The target is the Cyanophage baseplate Pam3 plug gp18 domain-containing protein from Acetobacteraceae, or possibly one domain of it: MIQIPLIPTPSQTMNVVLNQQSYRLDLYQRSTGLYLNLWRNSAMIVSGALCQNKNPIIHASYLGIGGDLLFIDTLGNDDPRYDGLGSRFILVFIAAGEKQ

The starting binder is a 123-residue nanobody, numbered sequentially along its chain: QVQLVESGGGLVQAGGSLRLSCAASGSISSINVMGWYRQAPGKERELVAAITSDGSSNYADSVKGRFTISRDNAKNTVYLQMNSLKPEDTAVYYCNFLNIAFRGGPVAADRYWGKGTPVTVSS

In silico complex, binder last:
């Protein structure tokens, strides 16, 4: 389980290494919530997924990643918003083989 | 289970400094959040500062520039350096530990509280 560093802005794009493979991750705030895109090379493998507290983002959308992404509200039980990213709302990756 | 041991409170004159410590022991995950909340008489408990296991910190606006949170991951210990203390900083300071665990099901976010450490800032 690893934490992905975030900054508290309405829009950000970053390269992340998940399960030893490189991806591009977009986060963007809308009035209805925080949304995530995930790219492998030039292919968008997750498009506009709504980010929710403790709810896996990828599910079965792309099994090649070998895990899932989710947000944790460290102060309460709210869904993530841009102004709390990186401190209140943290993004974690859990590899499929990481179970105890 | 996580156990918390707080130290470092007391009485200090305005403009002075105190350093709080909180040591965590037990079943500690690699992703966790440590910090302090405070509660003055007649007020709600409020966040003072928090720091993630990766070193990302968050401060209440009222303490920015005066308080510094830090942690020693080898000792599972968090520190709050409180400088330029004011009478309005008088409160009971509670260590807080959030353990983010994955046990073959939904992610568990287990929260633990210290007993509290009184801090009194006299004018």
């Amino acid at each position: 389980m690893i934490q992905i560093p975030l900054i508290p802005t309405p829009s950000q794009t970053m390269n992340v290494v998940l399960n030893q493979q490189s991806y591009r991750l977009d986060l963007y705030q809308r009035s209805t919530g925080l949304y995530l895109n995930l790219w492998r090379n030039s292919a968008m493998i997750v498009s506009g997924a709504l980010c929710q507290n403790k709810n896996p983002i990828i599910h079965a959308s792309y099994l090649g990643i070998g895990g899932d992404l989710l947000f944790i509200d460290t102060l309460g039980n709210d869904d993530p918003r841009y102004d709390g990213l990186g401190s209140r709302f943290i993004l974690v990756f859990i590899a499929a083989g990481e179970k105890q | 289970q996580v156990q918390l041991v707080e130290s470092g409170g007391g009485l200090v004159q305005a403009g002075g400094s105190l350093r709080l410590s909180c040591a965590a022991s037990g079943s500690i995950s690699s992703i966790n959040v440590m910090g302090w909340y405070r509660q003055a008489p007649g007020k709600e408990r409020e966040l003072v500062a928090a720091i993630t296991s990766d070193g990302s910190s968050n401060y209440a606006d009222s303490v920015k520039g005066r308080f510094t949170i830090s942690r020693d991951n080898a000792k599972n210990t968090v520190y709050l350096q409180m400088n330029s203390l004011k009478p309005e900083d008088t409160a009971v300071y509670y260590c807080n530990f959030l353990n983010i665990a994955f046990r073959g099901g939904p992610v568990a976010a287990d929260r633990y509280w210290g007993k509290g450490t009184p801090v009194t800032v006299s004018s």

The site combines the target's strand residues I2, Q3, L70, I72, V92 and I94 with its loop residues M1, T74, L75 and S87. The nanobody meets this largely hydrophobic surface with all three CDRs and with framework L47, which rests against target L75. All structures and binding changes here are computed, with nothing measured at the bench. Each step makes replacements in the nanobody and is compared with the reference, the best design up to that point.

The binder with S56N/I100Q is predicted to underperform the reference by a wide margin. I100 in CDR3 lies against target M1 and I72, while S56 in CDR2 only grazes G86. The variant cannot be placed reliably, so its contacts are unknown, but a polar amide seems a poor substitute for isoleucine between those greasy side chains.

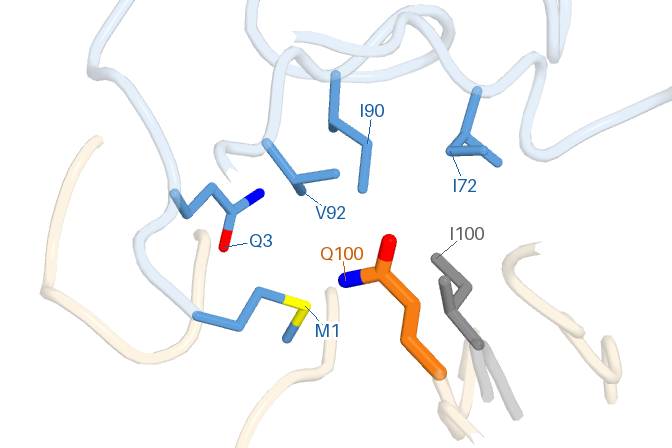
I100Q near target M1, I72 and V92, with the old side chain gray, the new one orange and the target's residues blue. Dashes in these pictures mark polar contacts in a single prediction; the text follows the consensus of the predictions, so the two can differ.

I31W/D54H/S56H is probably much looser than the reference. I31 in CDR1 nestles among target M1, I2, Q3 and V92, and D54 in CDR2 brushes Q3. No dependable pose emerges. Tryptophan may be too large for that niche, though the two histidines could also contribute.

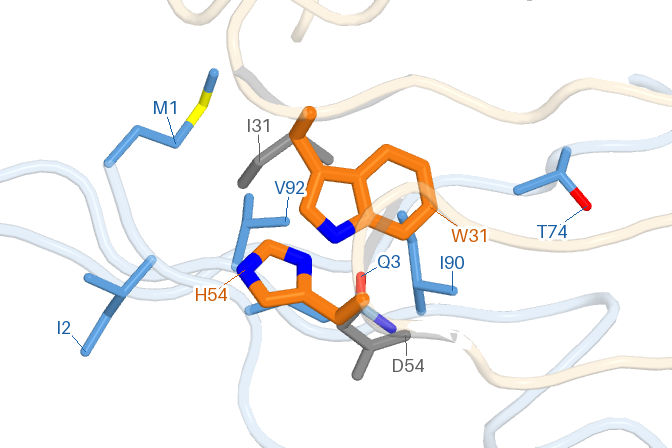
I31W and D54H, overlaid on the earlier pose, near target M1, I2, Q3 and V92.

Modelling suggests that D54H/R111M severely hinders recognition of the target. R111 in CDR3 hydrogen-bonds to the backbone of target T74, and a methionine side chain has no donor to offer. That is a plausible cost, but the pose is unresolved and D54H comes with it.

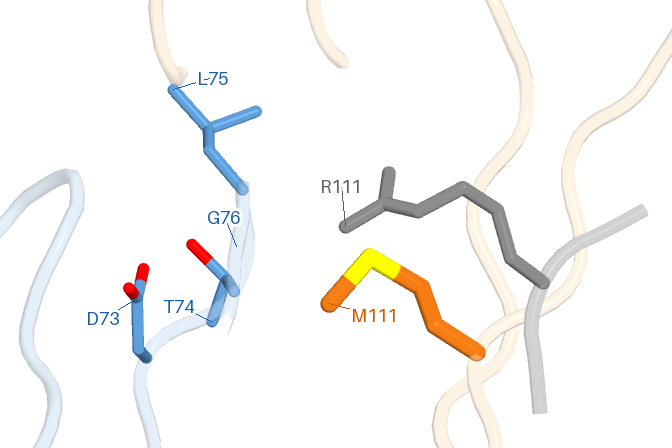
R111M beside target D73, T74 and L75.

Predicted binding is impaired in the T52E/I100L/V107Q variant. T52 in CDR2 skims target Q3, G86, S87 and I90, while in CDR3, I100 meets M1 and I72 and V107 meets L70. The new arrangement is uncertain. Added charge, altered branching and an amide facing leucine could each disturb the fit.

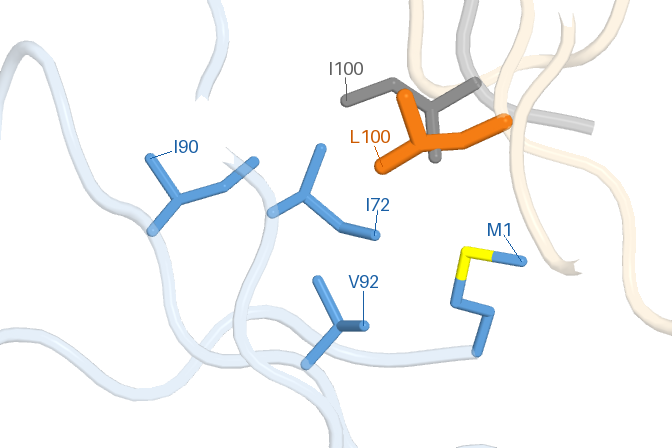
I100L near target M1, I72, I90 and V92.

A109Y/R111Y is expected to leave the nanobody a much weaker binder. A109 in CDR3 just reaches target K54, and nearby R111 bonds to the T74 backbone. The variant finds no convincing placement, perhaps because two rings crowd this stretch or because tyrosine cannot reproduce the arginine's bond.

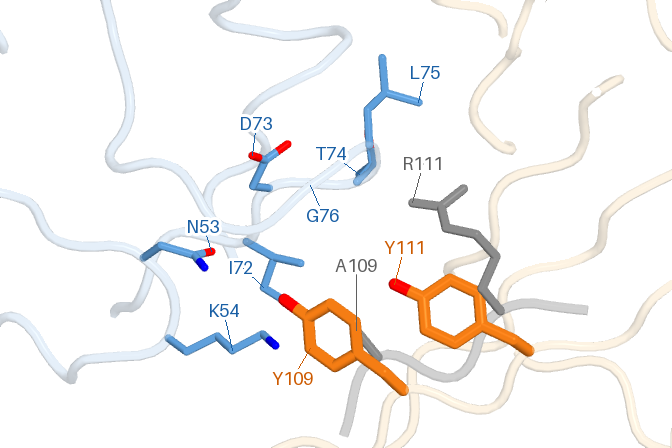
A109Y and R111Y near target K54, I72 and T74.

The binder with I31L/S56D/G104T is predicted to fall short of the reference. Leucine keeps the hydrophobicity of I31 but changes the shape offered to target M1, I2, Q3 and V92. S56 and CDR3's G104 only brush G86 and K99, respectively. Without a trustworthy pose, the loss cannot be assigned among the three.

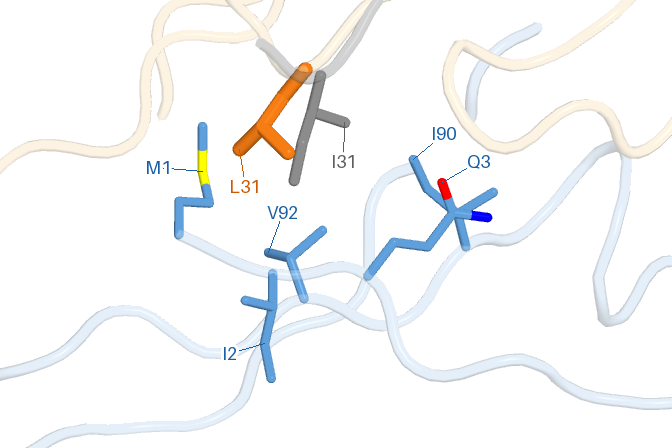
I31L, overlaid on the earlier pose, near target M1, I2, Q3 and V92.

I31Y/V33S/G104E is likely to bind far more loosely than the reference. It puts a ring in the I31 niche, shrinks CDR1's V33 where it touches target T74, and adds an acid near K99. The pose is again unreliable. With three different substitutes at position 31 all appearing in poorer variants, I suspect isoleucine's shape matters, although none is tested alone.

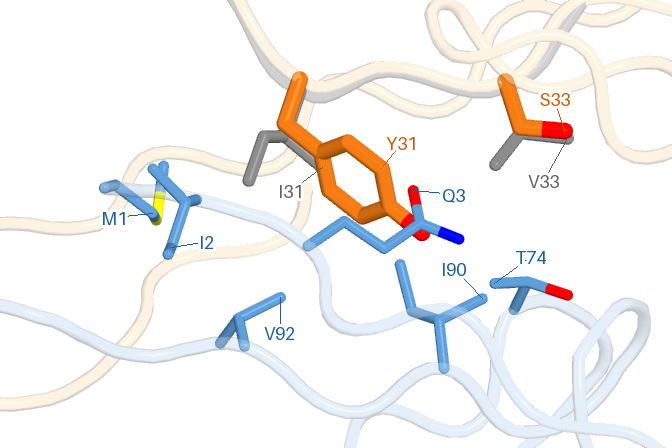
I31Y and V33S, overlaid on the earlier pose, near target M1, Q3, T74 and V92.

The calculations suggest that V33S/R111M hinders recognition. Both residues address target T74, the valine through nonpolar contact and the arginine through its hydrogen bond. The complex is poorly defined, but weakening the hold on that loop is a reasonable explanation.

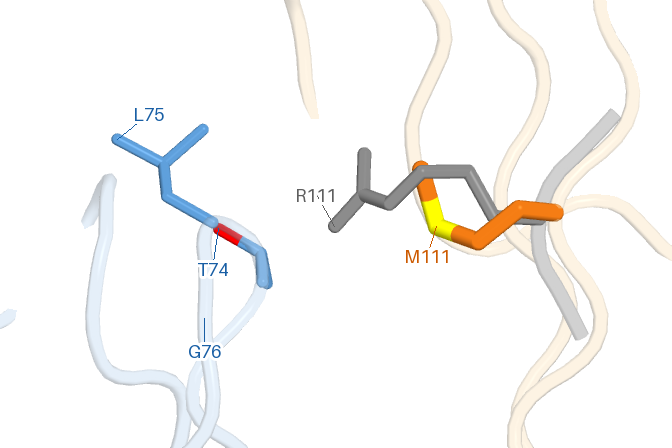
R111M, overlaid on the earlier pose, beside target T74, L75 and G76.

Computed binding is poorer for the S30I/T52S variant. S30 in CDR1 grazes target M1, whereas I30 makes no lasting contact. Serine at 52 keeps a faint touch on Q3 but loses threonine's light contacts with G86, S87 and I90. These small losses may add up, though they are a thin explanation.

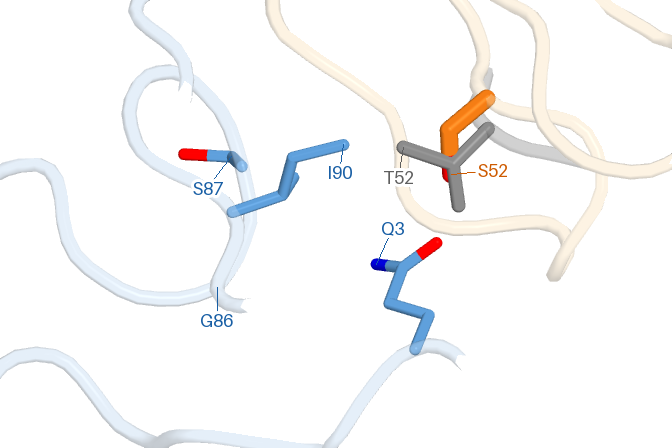
T52S near target Q3, G86, S87 and I90.

S30G/N58L/F102L makes the nanobody a stronger predicted binder. In CDR2, N58 touches target S87, and L58 extends that contact to R88, possibly using the arginine's aliphatic stem. In CDR3, L102 keeps the phenylalanine's contact with I94 and adds E98. G30 gives up the glancing contact with M1. The broader coverage by the leucines may explain the gain, though their shares cannot be separated. All three replacements are carried forward, and in this new reference D54 hydrogen-bonds to target Q3 and S56 to the G86 backbone.

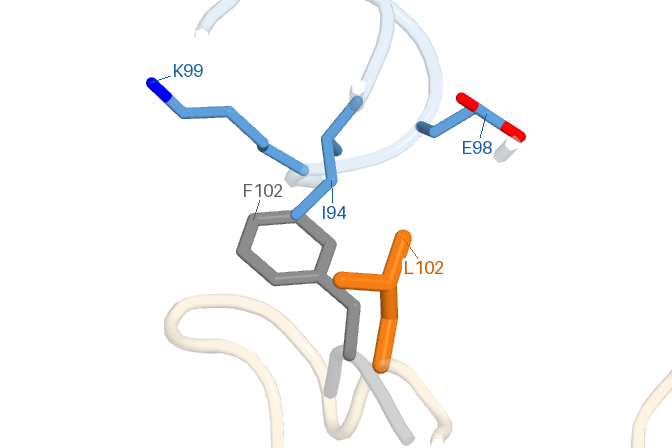
F102L beside target I94, E98 and K99.

The binder with S56Y/G104Q/R111H is predicted to do far worse than the reference. S56 now rests on target S87 as well as bonding to G86, a close approach that may leave no room for tyrosine. G104 merely brushes K99, and histidine lacks the reach of R111 toward T74. No reliable pose is available to check these ideas.

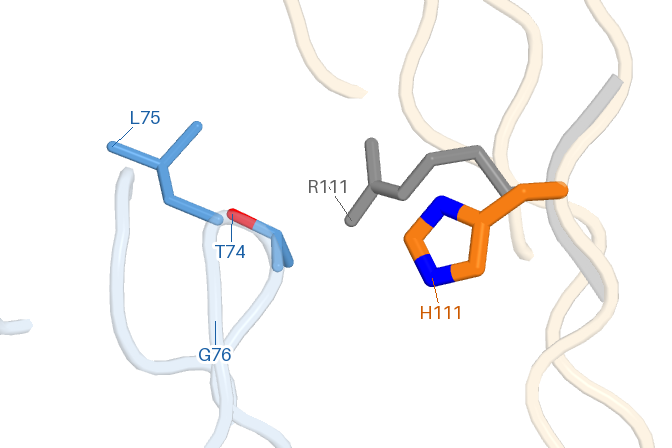
R111H, overlaid on the earlier pose, beside target T74, L75 and G76.

D54T/G105E/R111H is probably a far looser binder than the reference. It replaces the residues that hydrogen-bond to target Q3 and T74, and puts glutamate where CDR3's G105 grazes K99. The docking becomes uncertain, and any attraction to that lysine seems insufficient to offset the other changes.

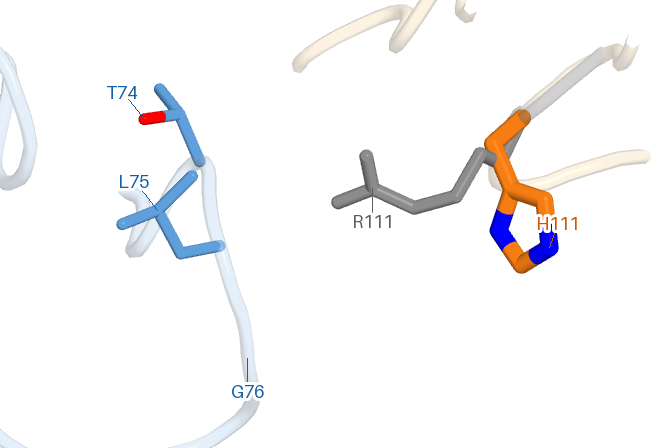
R111H from this variant, overlaid on the earlier pose, near target T74 and L75.

Our model suggests that A101G/A109L enhances recognition. A109 only skims target K54 and I72, while L109 settles against both, presumably pairing with the isoleucine and the lysine's hydrocarbon stem. Position 101 in CDR3 grazes M1 before and after. The leucine is the visible change, but glycine could help by letting the loop adjust. Both replacements join the reference.

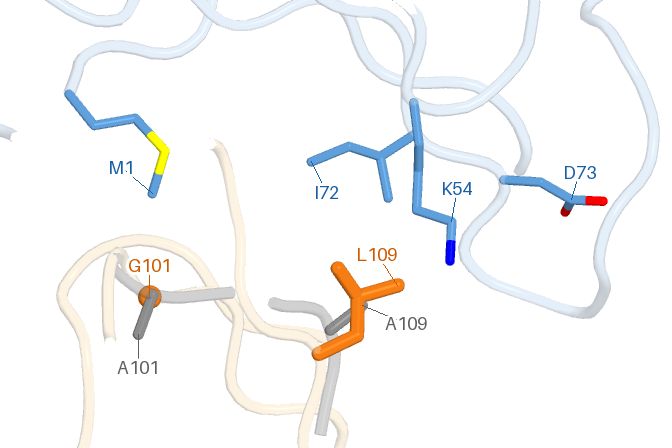
A109L and A101G near target M1, K54 and I72.

In the prediction, binding of the S56I/S57N/V107Y variant is badly impaired. Isoleucine removes the hydroxyl of S56, the likely partner of the target G86 backbone, and neighboring S57 only brushes S87. Tyrosine demands much more room than V107, which now sits against K54 and L70. The pose is undetermined, so a lost bond and crowding both remain possible.

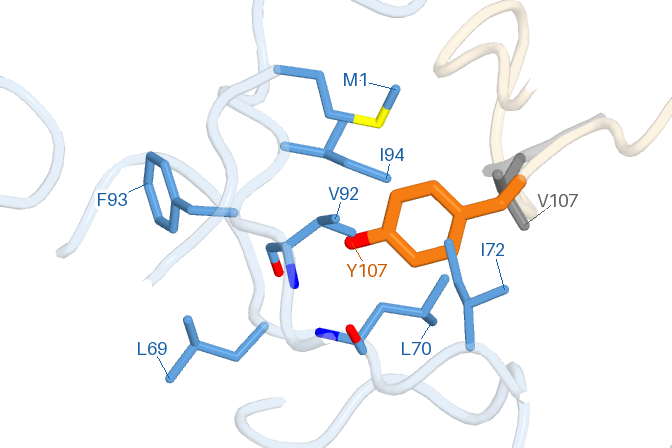
V107Y, overlaid on the earlier pose, near target L70, I72 and I94.

L109F/R111W is expected to give a much weaker binder. Large rings replace the leucine on target K54 and I72 and the arginine bonded to T74, and no credible pose results. This echoes the double tyrosine variant, but since R111 is lost in both, neither shows that position 109 itself rejects an aromatic residue.

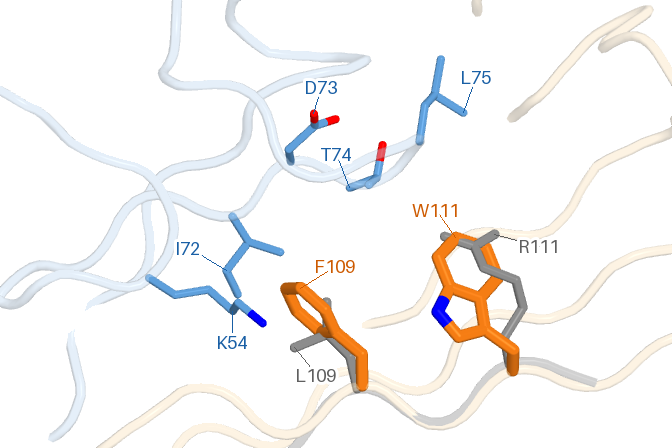
L109F and R111W, overlaid on the earlier pose, near target K54, I72 and T74.

The binder with T52L/L102F trails the reference by a long way in the prediction. L52 still touches target S87, but S56 loses both its bond to G86 and its contact with S87. F102 keeps I94 and E98 while exchanging M1 for K99. The larger residue at 52 may push CDR2 off its seat, although the return to phenylalanine could share the cost.

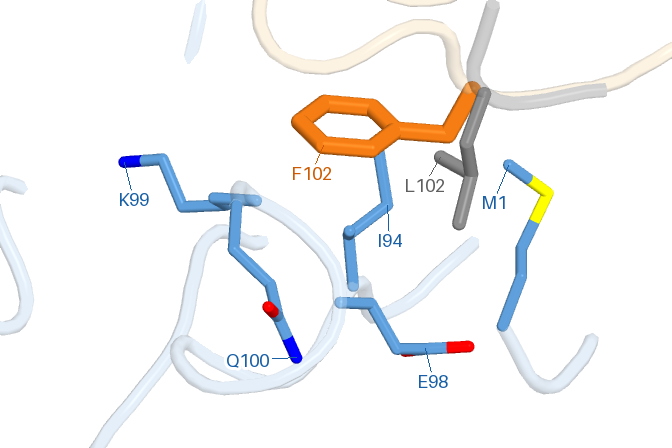
L102F near target M1, I94, E98 and K99.

L58Y/G105A is probably indistinguishable from the reference in binding. Y58 keeps the leucine's contacts with target L75 and S87 but loses R88, and A105 no longer brushes K99. Elsewhere, the backbones of L102 and G104 gain hydrogen bonds to K99, and binder P106 meets K54. Gains and losses may cancel, and the reference stays as it is.

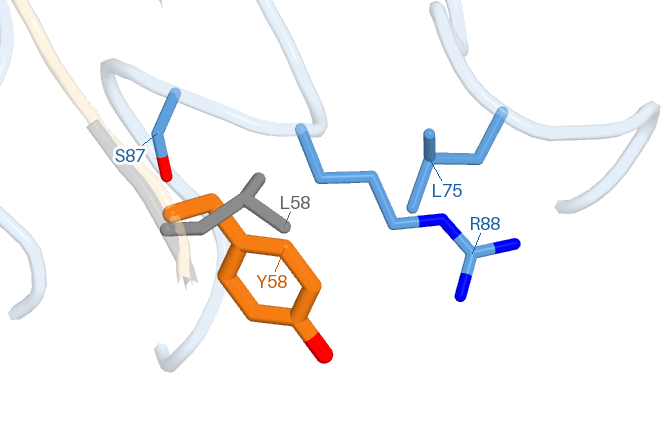
L58Y beside target L75, S87 and R88.

The model indicates that S53T/L58V/G101N hinders recognition. V58 only grazes target L75 and S87 and misses R88, while binder T52 loses its firm contact with S87. T53 in CDR2 and N101 give up light contacts with Q3 and M1, respectively. Valine may be too short to cover a patch that leucine and tyrosine both reach.

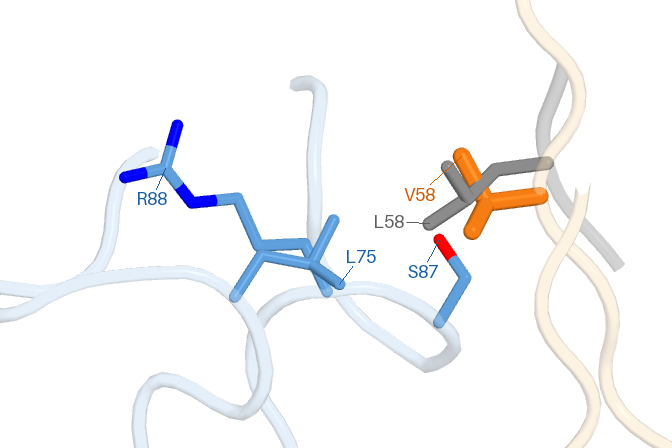
L58V beside target L75, S87 and R88.

The best design overall carries S30G/N58L/A101G/F102L/A109L. It is predicted to bind far better than the start, and its interface is modelled with confidence: QVQLVESGGGLVQAGGSLRLSCAASGSISGINVMGWYRQAPGKERELVAAITSDGSSLYADSVKGRFTISRDNAKNTVYLQMNSLKPEDTAVYYCNFLNIGLRGGPVALDRYWGKGTPVTVSS

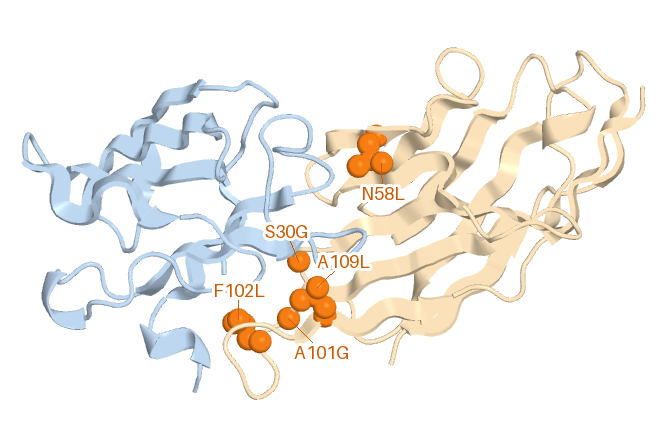
The final complex, with the target pale blue, the binder pale orange and the side chains that differ from the start as orange spheres.

The predictions favor medium-sized aliphatic side chains across this target's hydrophobic face. Binder I31 covers target M1, I2 and Q3, I100 covers M1 and I72, and L102 spans M1, I94 and E98. V107 and L109 lie against K54 and meet L70 and I72, respectively. Along the target's loops, binder V33 and L98 hold T74, and L47 holds L75. Position 58 appears to need enough length to reach L75 and S87, with leucine favored and tyrosine tolerated alongside G105A.

The favored polar residues are binder D54 for target Q3, S56 for the G86 backbone and R111 for the T74 backbone, with a compact T52 beside S87. Every variant that replaces D54, S56 or R111 is predicted to bind less well. The predictions also argue against large rings at 31 or 107, polar residues at 33, 100 or 107, and a longer side chain at 52. Because replacements always come in groups, these preferences are inferences, best supported where a pattern recurs, as it does for I31, S56 and R111.